# Fitting a minibinder to a NikR nickel-binding domain

The binder covers a patch where a helix and neighbouring strands of the target meet, with leucines in the middle and charged side chains around the rim. The target is the C-terminal nickel-binding domain protein of the NikR transcription factor type from Terriglobus albidus, and the 94-residue minibinder meets it with its first and third helices.

Target sequence: MRYEVQLELEDHHRMLSRVLQALEHAQAIVEHLTLDRRAGRLHCCLIAQVDSQRRARMESLLWKIHSVVRLSVYASPSPSTGCGRIP

Starting binder: GPLTPAEEKAVLTAFARLFVQIFQVIAKVNRRIAAGGASGEPLVTREDAERLVALHRRYVELGKRYPELGEVFWEQEEEMYEEFEREVEEAEAN

Predicted complex (target, then binder):
Amino acid sequence: MRYEVQLELEDHHRMLSRVLQALEHAQAIVEHLTLDRRAGRLHCCLIAQVDSQRRARMESLLWKIHSVVRLSVYASPSPSTGCGRIP
Amino acid sequence: GPLTPAEEKAVLTAFARLFVQIFQVIAKVNRRIAAGGASGEPLVTREDAERLVALHRRYVELGKRYPELGEVFWEQEEEMYEEFEREVEEAEAN
């Protein structure tokens, strides 16, 4: 199942590695990623392919990252290939 | 001239995508370590090593072109490689 994951992170040196570690632990595959920096915060949007029964664990692990200010997760049916939602 | 917001996003995205690819190779090696190095396969294959070298080279080249944007990621990349080397050394010592 594909999910669009939108993260707003405080600009922290280890923030991306912690996001990827959480996704790895949830057995999620990153298929598409964009990153933008605005006003000292990082706005990350990615497509995660993960079993629907593991979605809740993925969200929980991402929320445990101290620098995460906002997290939104939406089902992203094919054929969507990008992150276009306004958070 | 200075980057537009769209150009900055594109460059940050390029750095982030390189970082993801490096992470994924390292994660694959770490899975082999966790599995105890079974089946006589090396922990770091020639293909893994060549991939990491190619990805690092691309990362450095992008960082030479956009040094201020690369600062967001370069400490994370360095820490990622340091942790990777430590994990491989520990696995080989056991």

All structures and binding effects here are computed, and only experiments could confirm them. Each round adds mutations to the working design, the best binder so far, and is compared with it.

1. How does K9R/F19A/E75Q rate for predicted binding? Binder Lys9 rests on target Asp36, Phe19 covers target Leu16, Ser17 and Leu20, and Glu75 hydrogen-bonds to target His13. The prediction is very harmful. Arg9 keeps its contact, but Ala19 and Gln75 only graze their partners, and binder Gln76 loses His13 as the pose shifts. Alanine is probably too small to cover the leucines, though the lost hydrogen bonds may also matter.

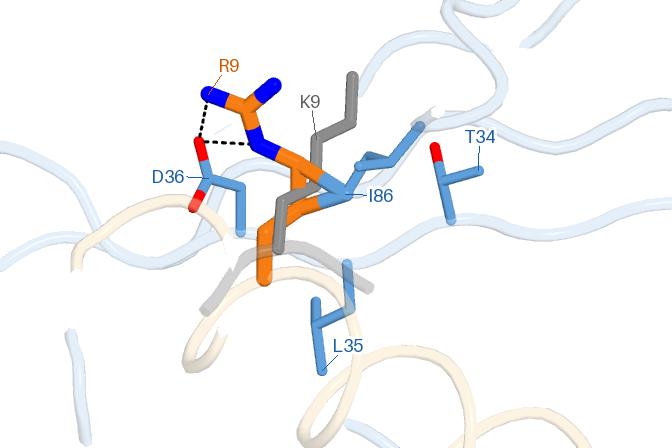
K9R near target Thr34, Leu35, Asp36 and Ile86, with the old side chain gray, the new one orange and target residues blue. In every panel, a dashed line is a polar contact in that particular model; the text counts only contacts that most of the models share.

2. Is L12M/T13N predicted to make a better binder? Binder Leu12 lies across target Leu35, Asp36 and Arg37, while Thr13 touches target Thr34 and hydrogen-bonds to the Leu35 backbone. No, it is predicted to be far worse. Asn13 preserves both interactions, but Met12 merely brushes target Arg37 and Leu42. Flexible methionine may fit this strand less snugly than branched leucine, although asparagine could share the blame.

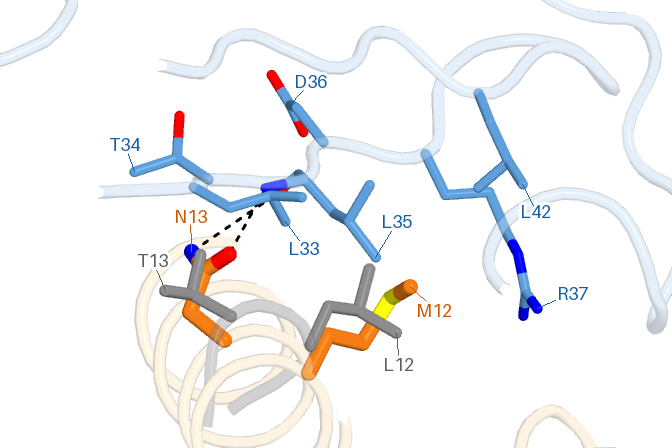
L12M/T13N along target Leu33 to Arg37, with Leu42.

3. Is predicted binding weaker or stronger with A16E/R31Y/E75L? Binder Ala16 sits against target Leu35, Arg31 forms a salt bridge with target Glu24, and Glu75 bonds to target His13. Neither, by prediction. The binder docks differently, however, and none of the new side chains makes a lasting contact. The tie therefore says little about whether the original interface tolerates them, and the working design stays.

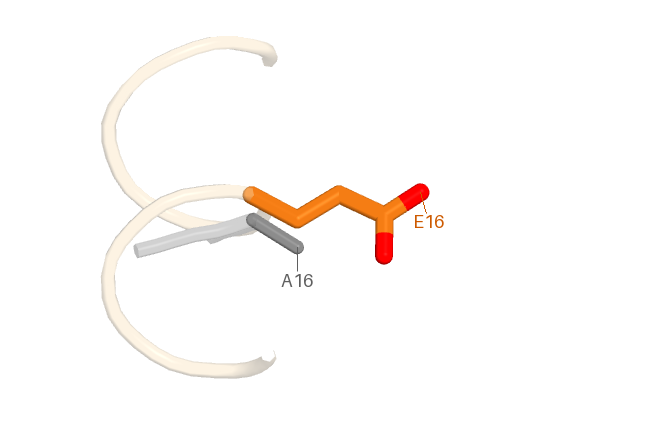
A16E, with the old binder overlaid on the new pose and no target residue close enough to draw.

4. Is K9H/R31H/V72Q predicted to bind more weakly than the working design, or more strongly? Binder Lys9 and Arg31 meet target Asp36 and Glu24, and Val72 skims target Asp11, His13 and Arg37. The predicted binding is roughly equal. Again the pose is different, with all three replacements lacking steady partners. The contacts do not explain the tie, and the mutations are not kept.

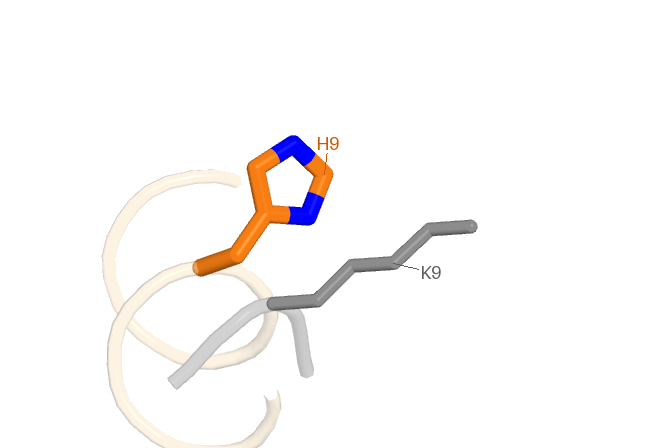
K9H, with the old binder overlaid on the new pose and no target residue within drawing range.

5. Is V20L/V72I modelled as affinity-enhancing, affinity-reducing or neutral? Binder Val20 touches target Leu20, and Val72 makes only glancing contacts. It is predicted to enhance affinity, and this becomes the working design. The binder's new Leu20 reaches target Val30 and Leu33 as well as target Leu20, and binder Ala16 and Arg17 also settle against Leu33. Ile72 still only skims the surface. The longer side chain at position 20 plausibly fills the hydrophobic patch better, though neither mutation is tested alone.

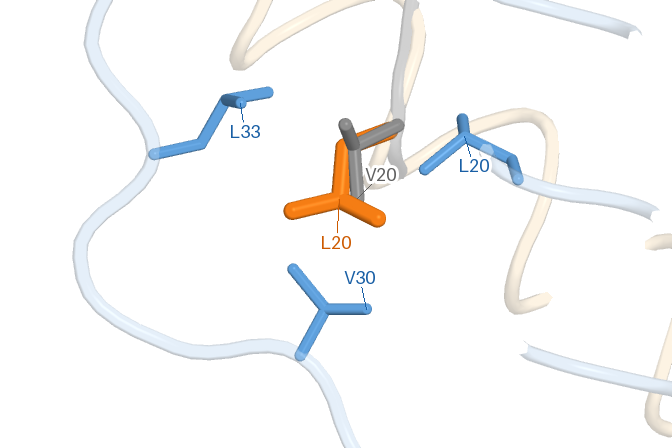
V20L among target Leu20, Val30 and Leu33.

6. Would you expect K9L/R31F/E79L to loosen the binder's hold? Binder Lys9, Arg31 and Glu79 each face an opposite charge, on target Asp36, Glu24 and Arg14 respectively. Yes, the predicted hold loosens sharply. Leu9 touches target Leu35 and Asp36, but Phe31 and Leu79 find no steady partner. The pose shifts, and binder Leu12 leaves its strand contacts. Trading two salt bridges for hydrophobic side chains probably suits this charged rim poorly.

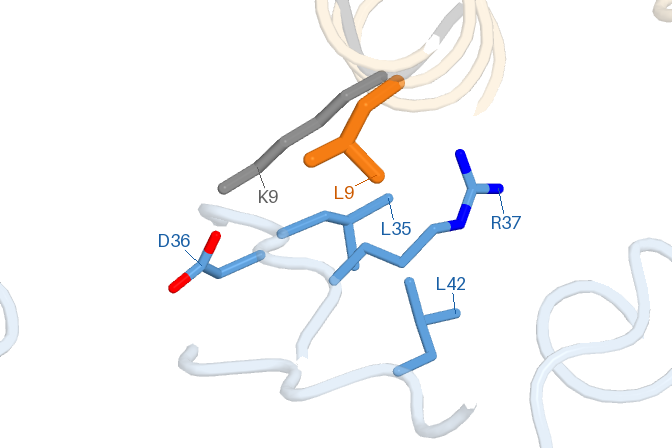
K9L near target Leu35, Asp36, Arg37 and Leu42, with the old binder overlaid on the new pose.

7. What rating does K9R/A27S/E71R earn? Binder Lys9 lies on target Asp36, Ala27 grazes target Glu24, and Glu71 has no regular contact. Neutral, the prediction says, so the working design stands. Ser27 gains a hydrogen bond to Glu24, and Arg71 stays clear of the target. Arg9 keeps Asp36 but comes near the like charge of target Arg38, so small gains and costs may cancel.

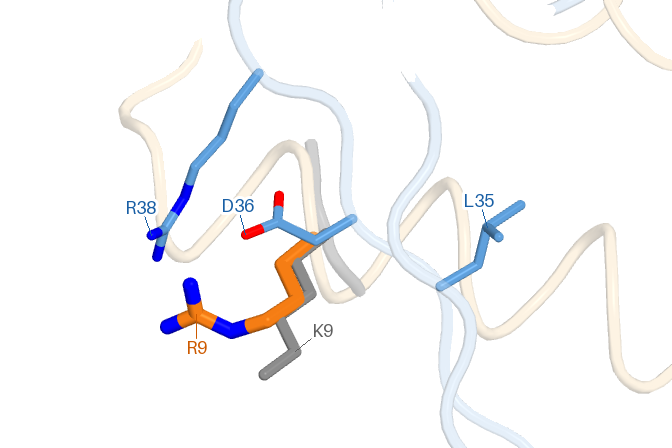
K9R beside target Leu35, Asp36 and Arg38.

8. Is the T13N/F19L variant predicted to be the better binder? Binder Thr13 holds target Thr34 and the Leu35 backbone, and Phe19 spans target Leu16, Ser17 and Leu20. No, its predicted binding is much worse. Leu19 keeps both leucines but misses Ser17. Asn13 retains the backbone bond, yet binder Leu12 loses Leu35 and Asp36, and binder Arg17 loses its bond to the target Leu33 backbone. With round 2, this hints that asparagine disturbs the fit along the strand.

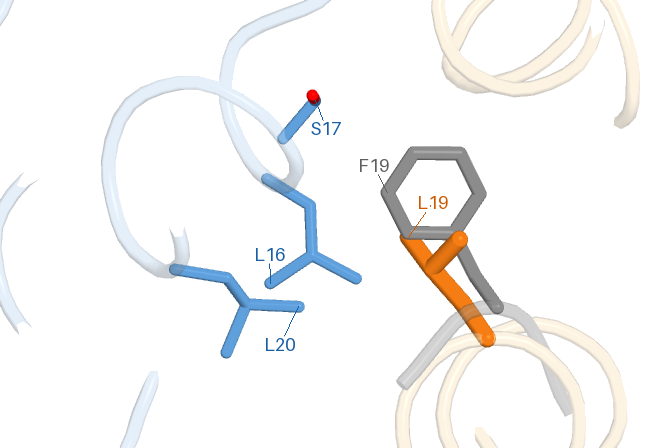
F19L facing target Leu16, Ser17 and Leu20.

9. Does R17I/F23L leave the modelled binding weaker or stronger? Binder Arg17 touches target Leu33 and hydrogen-bonds to its backbone, while Phe23 covers target Leu20, Gln21 and Glu24. Weaker, as modelled. Ile17 cannot make that side-chain bond and instead meets target Gly84 and Ile86. Leu23 no longer reaches Glu24, and binder Phe19 loses Ser17 and Leu20 of the target. Both the missing bond and the thinner coverage of the helix could contribute.

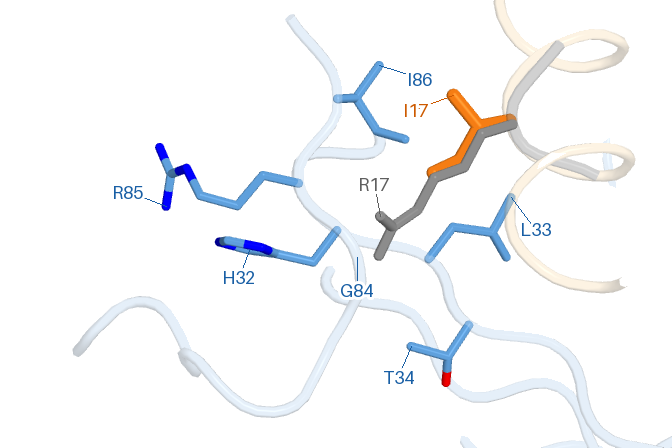
R17I near target His32, Leu33, Thr34, Gly84, Arg85 and Ile86.

10. Would F19D/L20F be expected to bind more weakly or more strongly than the working design? Together, binder Phe19 and Leu20 cover target Leu16, Ser17, Leu20, Val30 and Leu33. Far more weakly, according to the prediction. The binder adopts another pose, in which neither new residue keeps a contact. Burying aspartate against leucines is costly, and phenylalanine may be too bulky next door, so either could dislodge the helix.

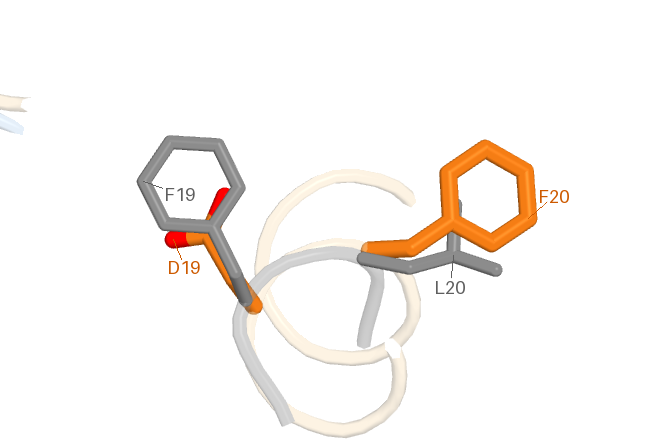
F19D/L20F, with the old binder overlaid on the new pose and no target residue near enough to show.

11. Does F19Y/R31A/F73N enhance the computed affinity, reduce it or leave it alone? Binder Phe19 lies on the target helix, Arg31 pairs with target Glu24, and Phe73 presses against target Leu16 and Leu35. Predicted affinity drops steeply. Tyr19 keeps the old contacts and adds a hydrogen bond to target Ser17, but Ala31 loses the salt bridge and Asn73 only brushes its surroundings. Binder Gln76 also loses its bonds to the target Leu16 and Ser17 backbone. A small polar residue at 73 probably leaves the leucines poorly covered.

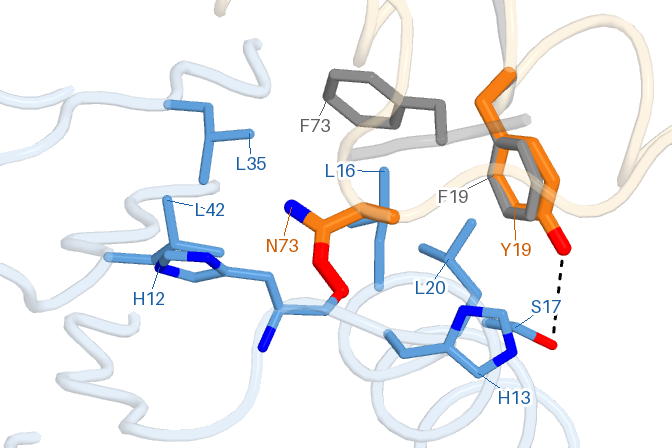
F19Y/F73N around target His13, Leu16, Ser17, Leu20 and Leu35.

12. Is F19L/A34R/E78R expected to loosen the hold? Binder Phe19 covers target Leu16, Ser17 and Leu20, while Ala34 and Glu78 have no steady contacts. No, the predicted hold tightens, and these mutations join the working design. Arg34 forms a salt bridge with target Glu24, and binder Met80 gains target Ser17. Leu19 touches only Leu16, and Arg78 has no partner. The added bridge is a plausible cause, though it is not isolated. F19L also appears in round 8, so its company seems to matter.

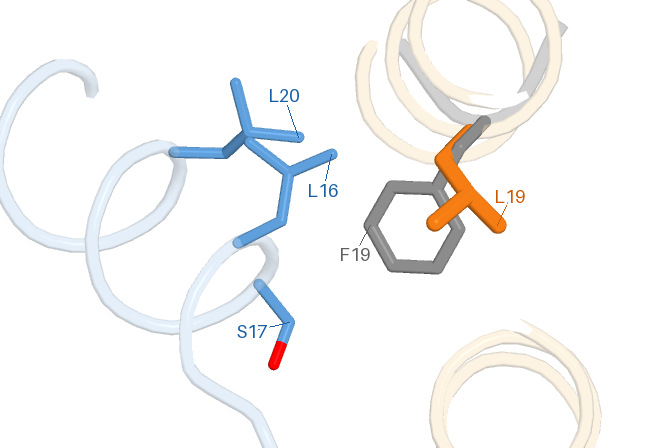
F19L beside target Leu16, Ser17 and Leu20.

13. How would you rate E8I/L69F? Binder Glu8 makes a salt bridge with target Arg37, which Leu69 just grazes. Harmful, by prediction. The binder sits differently, and neither Ile8 nor Phe69 holds on to the target. Isoleucine cannot pair with arginine's charge, so this end of the first helix may have lost an anchor.

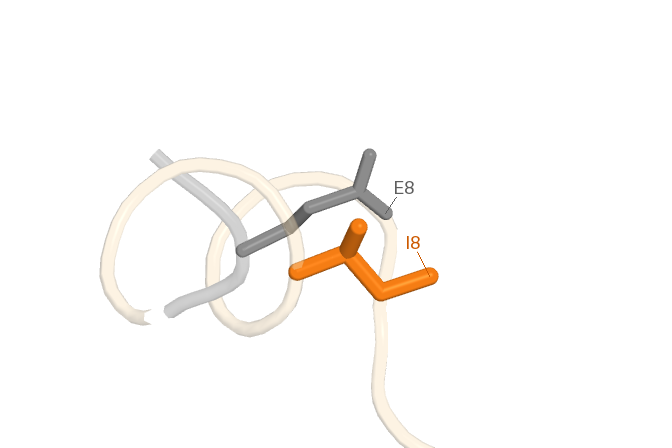
E8I, with the old binder overlaid on the new pose and no target residue in drawing range.

14. Is L20P/R34E predicted to give a better binder? Binder Leu20 now rests on target Val30 and Leu33, and Arg34 pairs with target Glu24. No, it is predicted to be worse. In a different pose, Pro20 has no steady contact and Glu34 lands on target His13. Proline tends to disrupt helices, and glutamate would repel Glu24, so either could undermine the original arrangement.

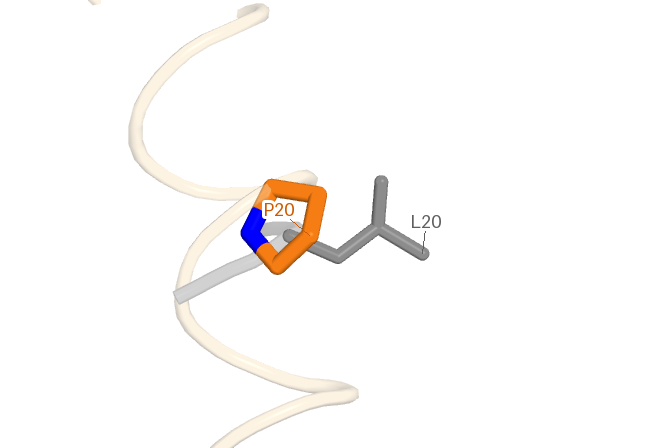
L20P, with the old binder overlaid on the new pose and no target residue close enough to appear.

15. Is the expected binding stronger or weaker with K9R/A27P/E79S? Binder Lys9 touches target Asp36, Ala27 skims target Glu24, and Glu79 forms a salt bridge with target Arg14. Much weaker, in the computed result. Arg9 keeps Asp36 and Pro27 touches Glu24, but Ser79 scarcely reaches Arg14. Binder Gln76 loses its bonds to the target Leu16 and Ser17 backbone. Since K9R is part of a tie in round 7, the missing bridge and the mid-helix proline are likelier causes.

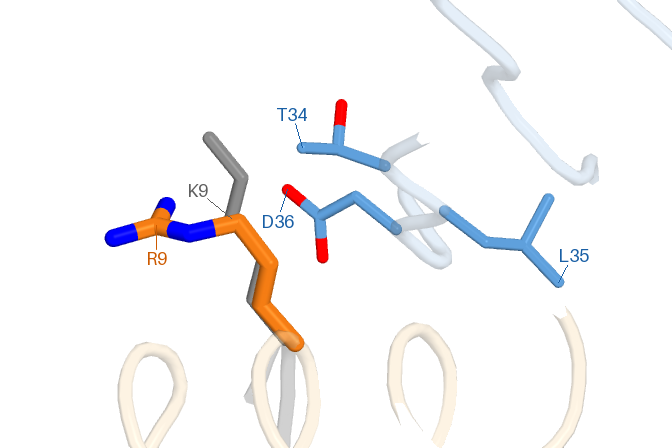
K9R next to target Thr34, Leu35 and Asp36.

16. Is R32K/W74E/E89R predicted to bind more weakly than the working design, or more strongly? Binder Arg32, Trp74 and Glu89 all lack steady target contacts. Probably neither, as the predictions are about level. The replacements also stay off the target, which likely explains the tie, although binder Gln76 picks up a contact with target Leu16. The working design is unchanged.

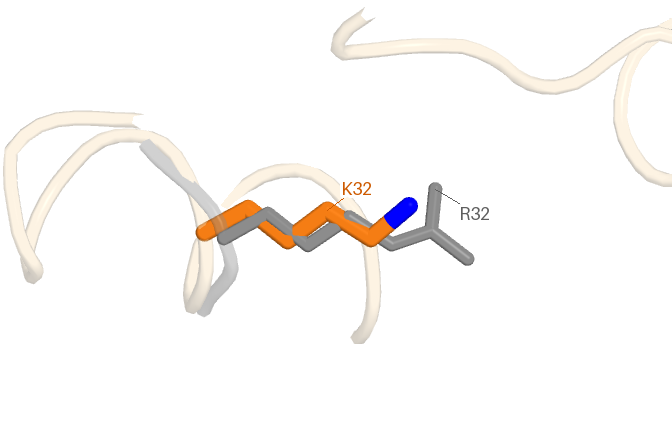
R32K, with no target residue near enough to draw.

17. Is F73W/Q76Y/E79W enhancing, reducing or neutral for the modelled affinity? Binder Phe73 touches target Leu35, Gln76 hydrogen-bonds to the target Leu16 and Ser17 backbone, and Glu79 pairs with target Arg14. It is predicted to reduce affinity greatly. Trp73 and Tyr76 have no stable contacts, and Trp79 rests on Ser17. The large rings give up the backbone bonds and the salt bridge, apparently without fitting well enough to compensate.

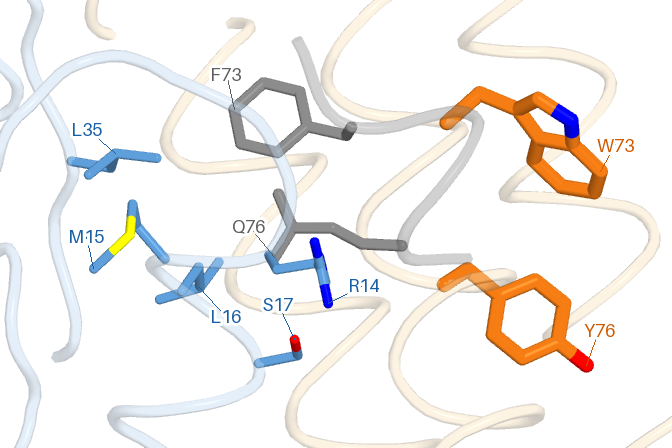
F73W/Q76Y near target Arg14, Met15, Leu16, Ser17 and Leu35.

The best design overall comes from round 12 and carries F19L/V20L/A34R/V72I/E78R. It is predicted to bind better than the starting binder, with a confidently modelled interface.

Final binder: GPLTPAEEKAVLTAFARLLLQIFQVIAKVNRRIRAGGASGEPLVTREDAERLVALHRRYVELGKRYPELGEIFWEQEREMYEEFEREVEEAEAN

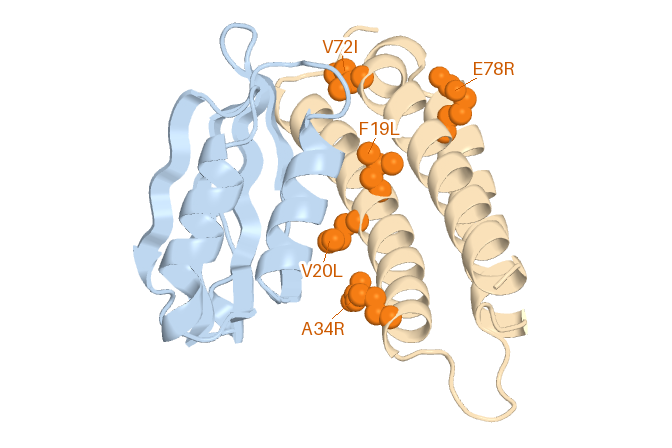
The final complex, with the target pale blue, the binder pale orange and the side chains that differ from the start as orange spheres.

What does this target want? In the centre, the predictions favor well-fitted hydrophobic side chains: binder Leu12, Ala16 and Phe73 around target Leu35, binder Leu20 on target Val30 and Leu33, and binder Phe23 across target Leu20, Gln21 and Glu24. Binder position 19, over target Leu16, takes phenylalanine or, in suitable company, leucine.

Around that centre, they favor hydrogen bonds to the target backbone, from binder Thr13 to Leu35, Arg17 to Leu33, and Gln76 to Leu16 and Ser17. At the rim, they favor opposite charges: binder Glu8 with target Arg37, Glu79 with target Arg14, and Arg31 and Arg34 with target Glu24.

The predictions argue against alanine or aspartate at binder position 19, asparagine at 13 or 73, proline within the first helix, and bulky rings in place of the third helix's polar contacts. Every variant that replaces Glu79 is predicted to be far worse. Because the mutations always come in groups, each of these preferences remains an inference.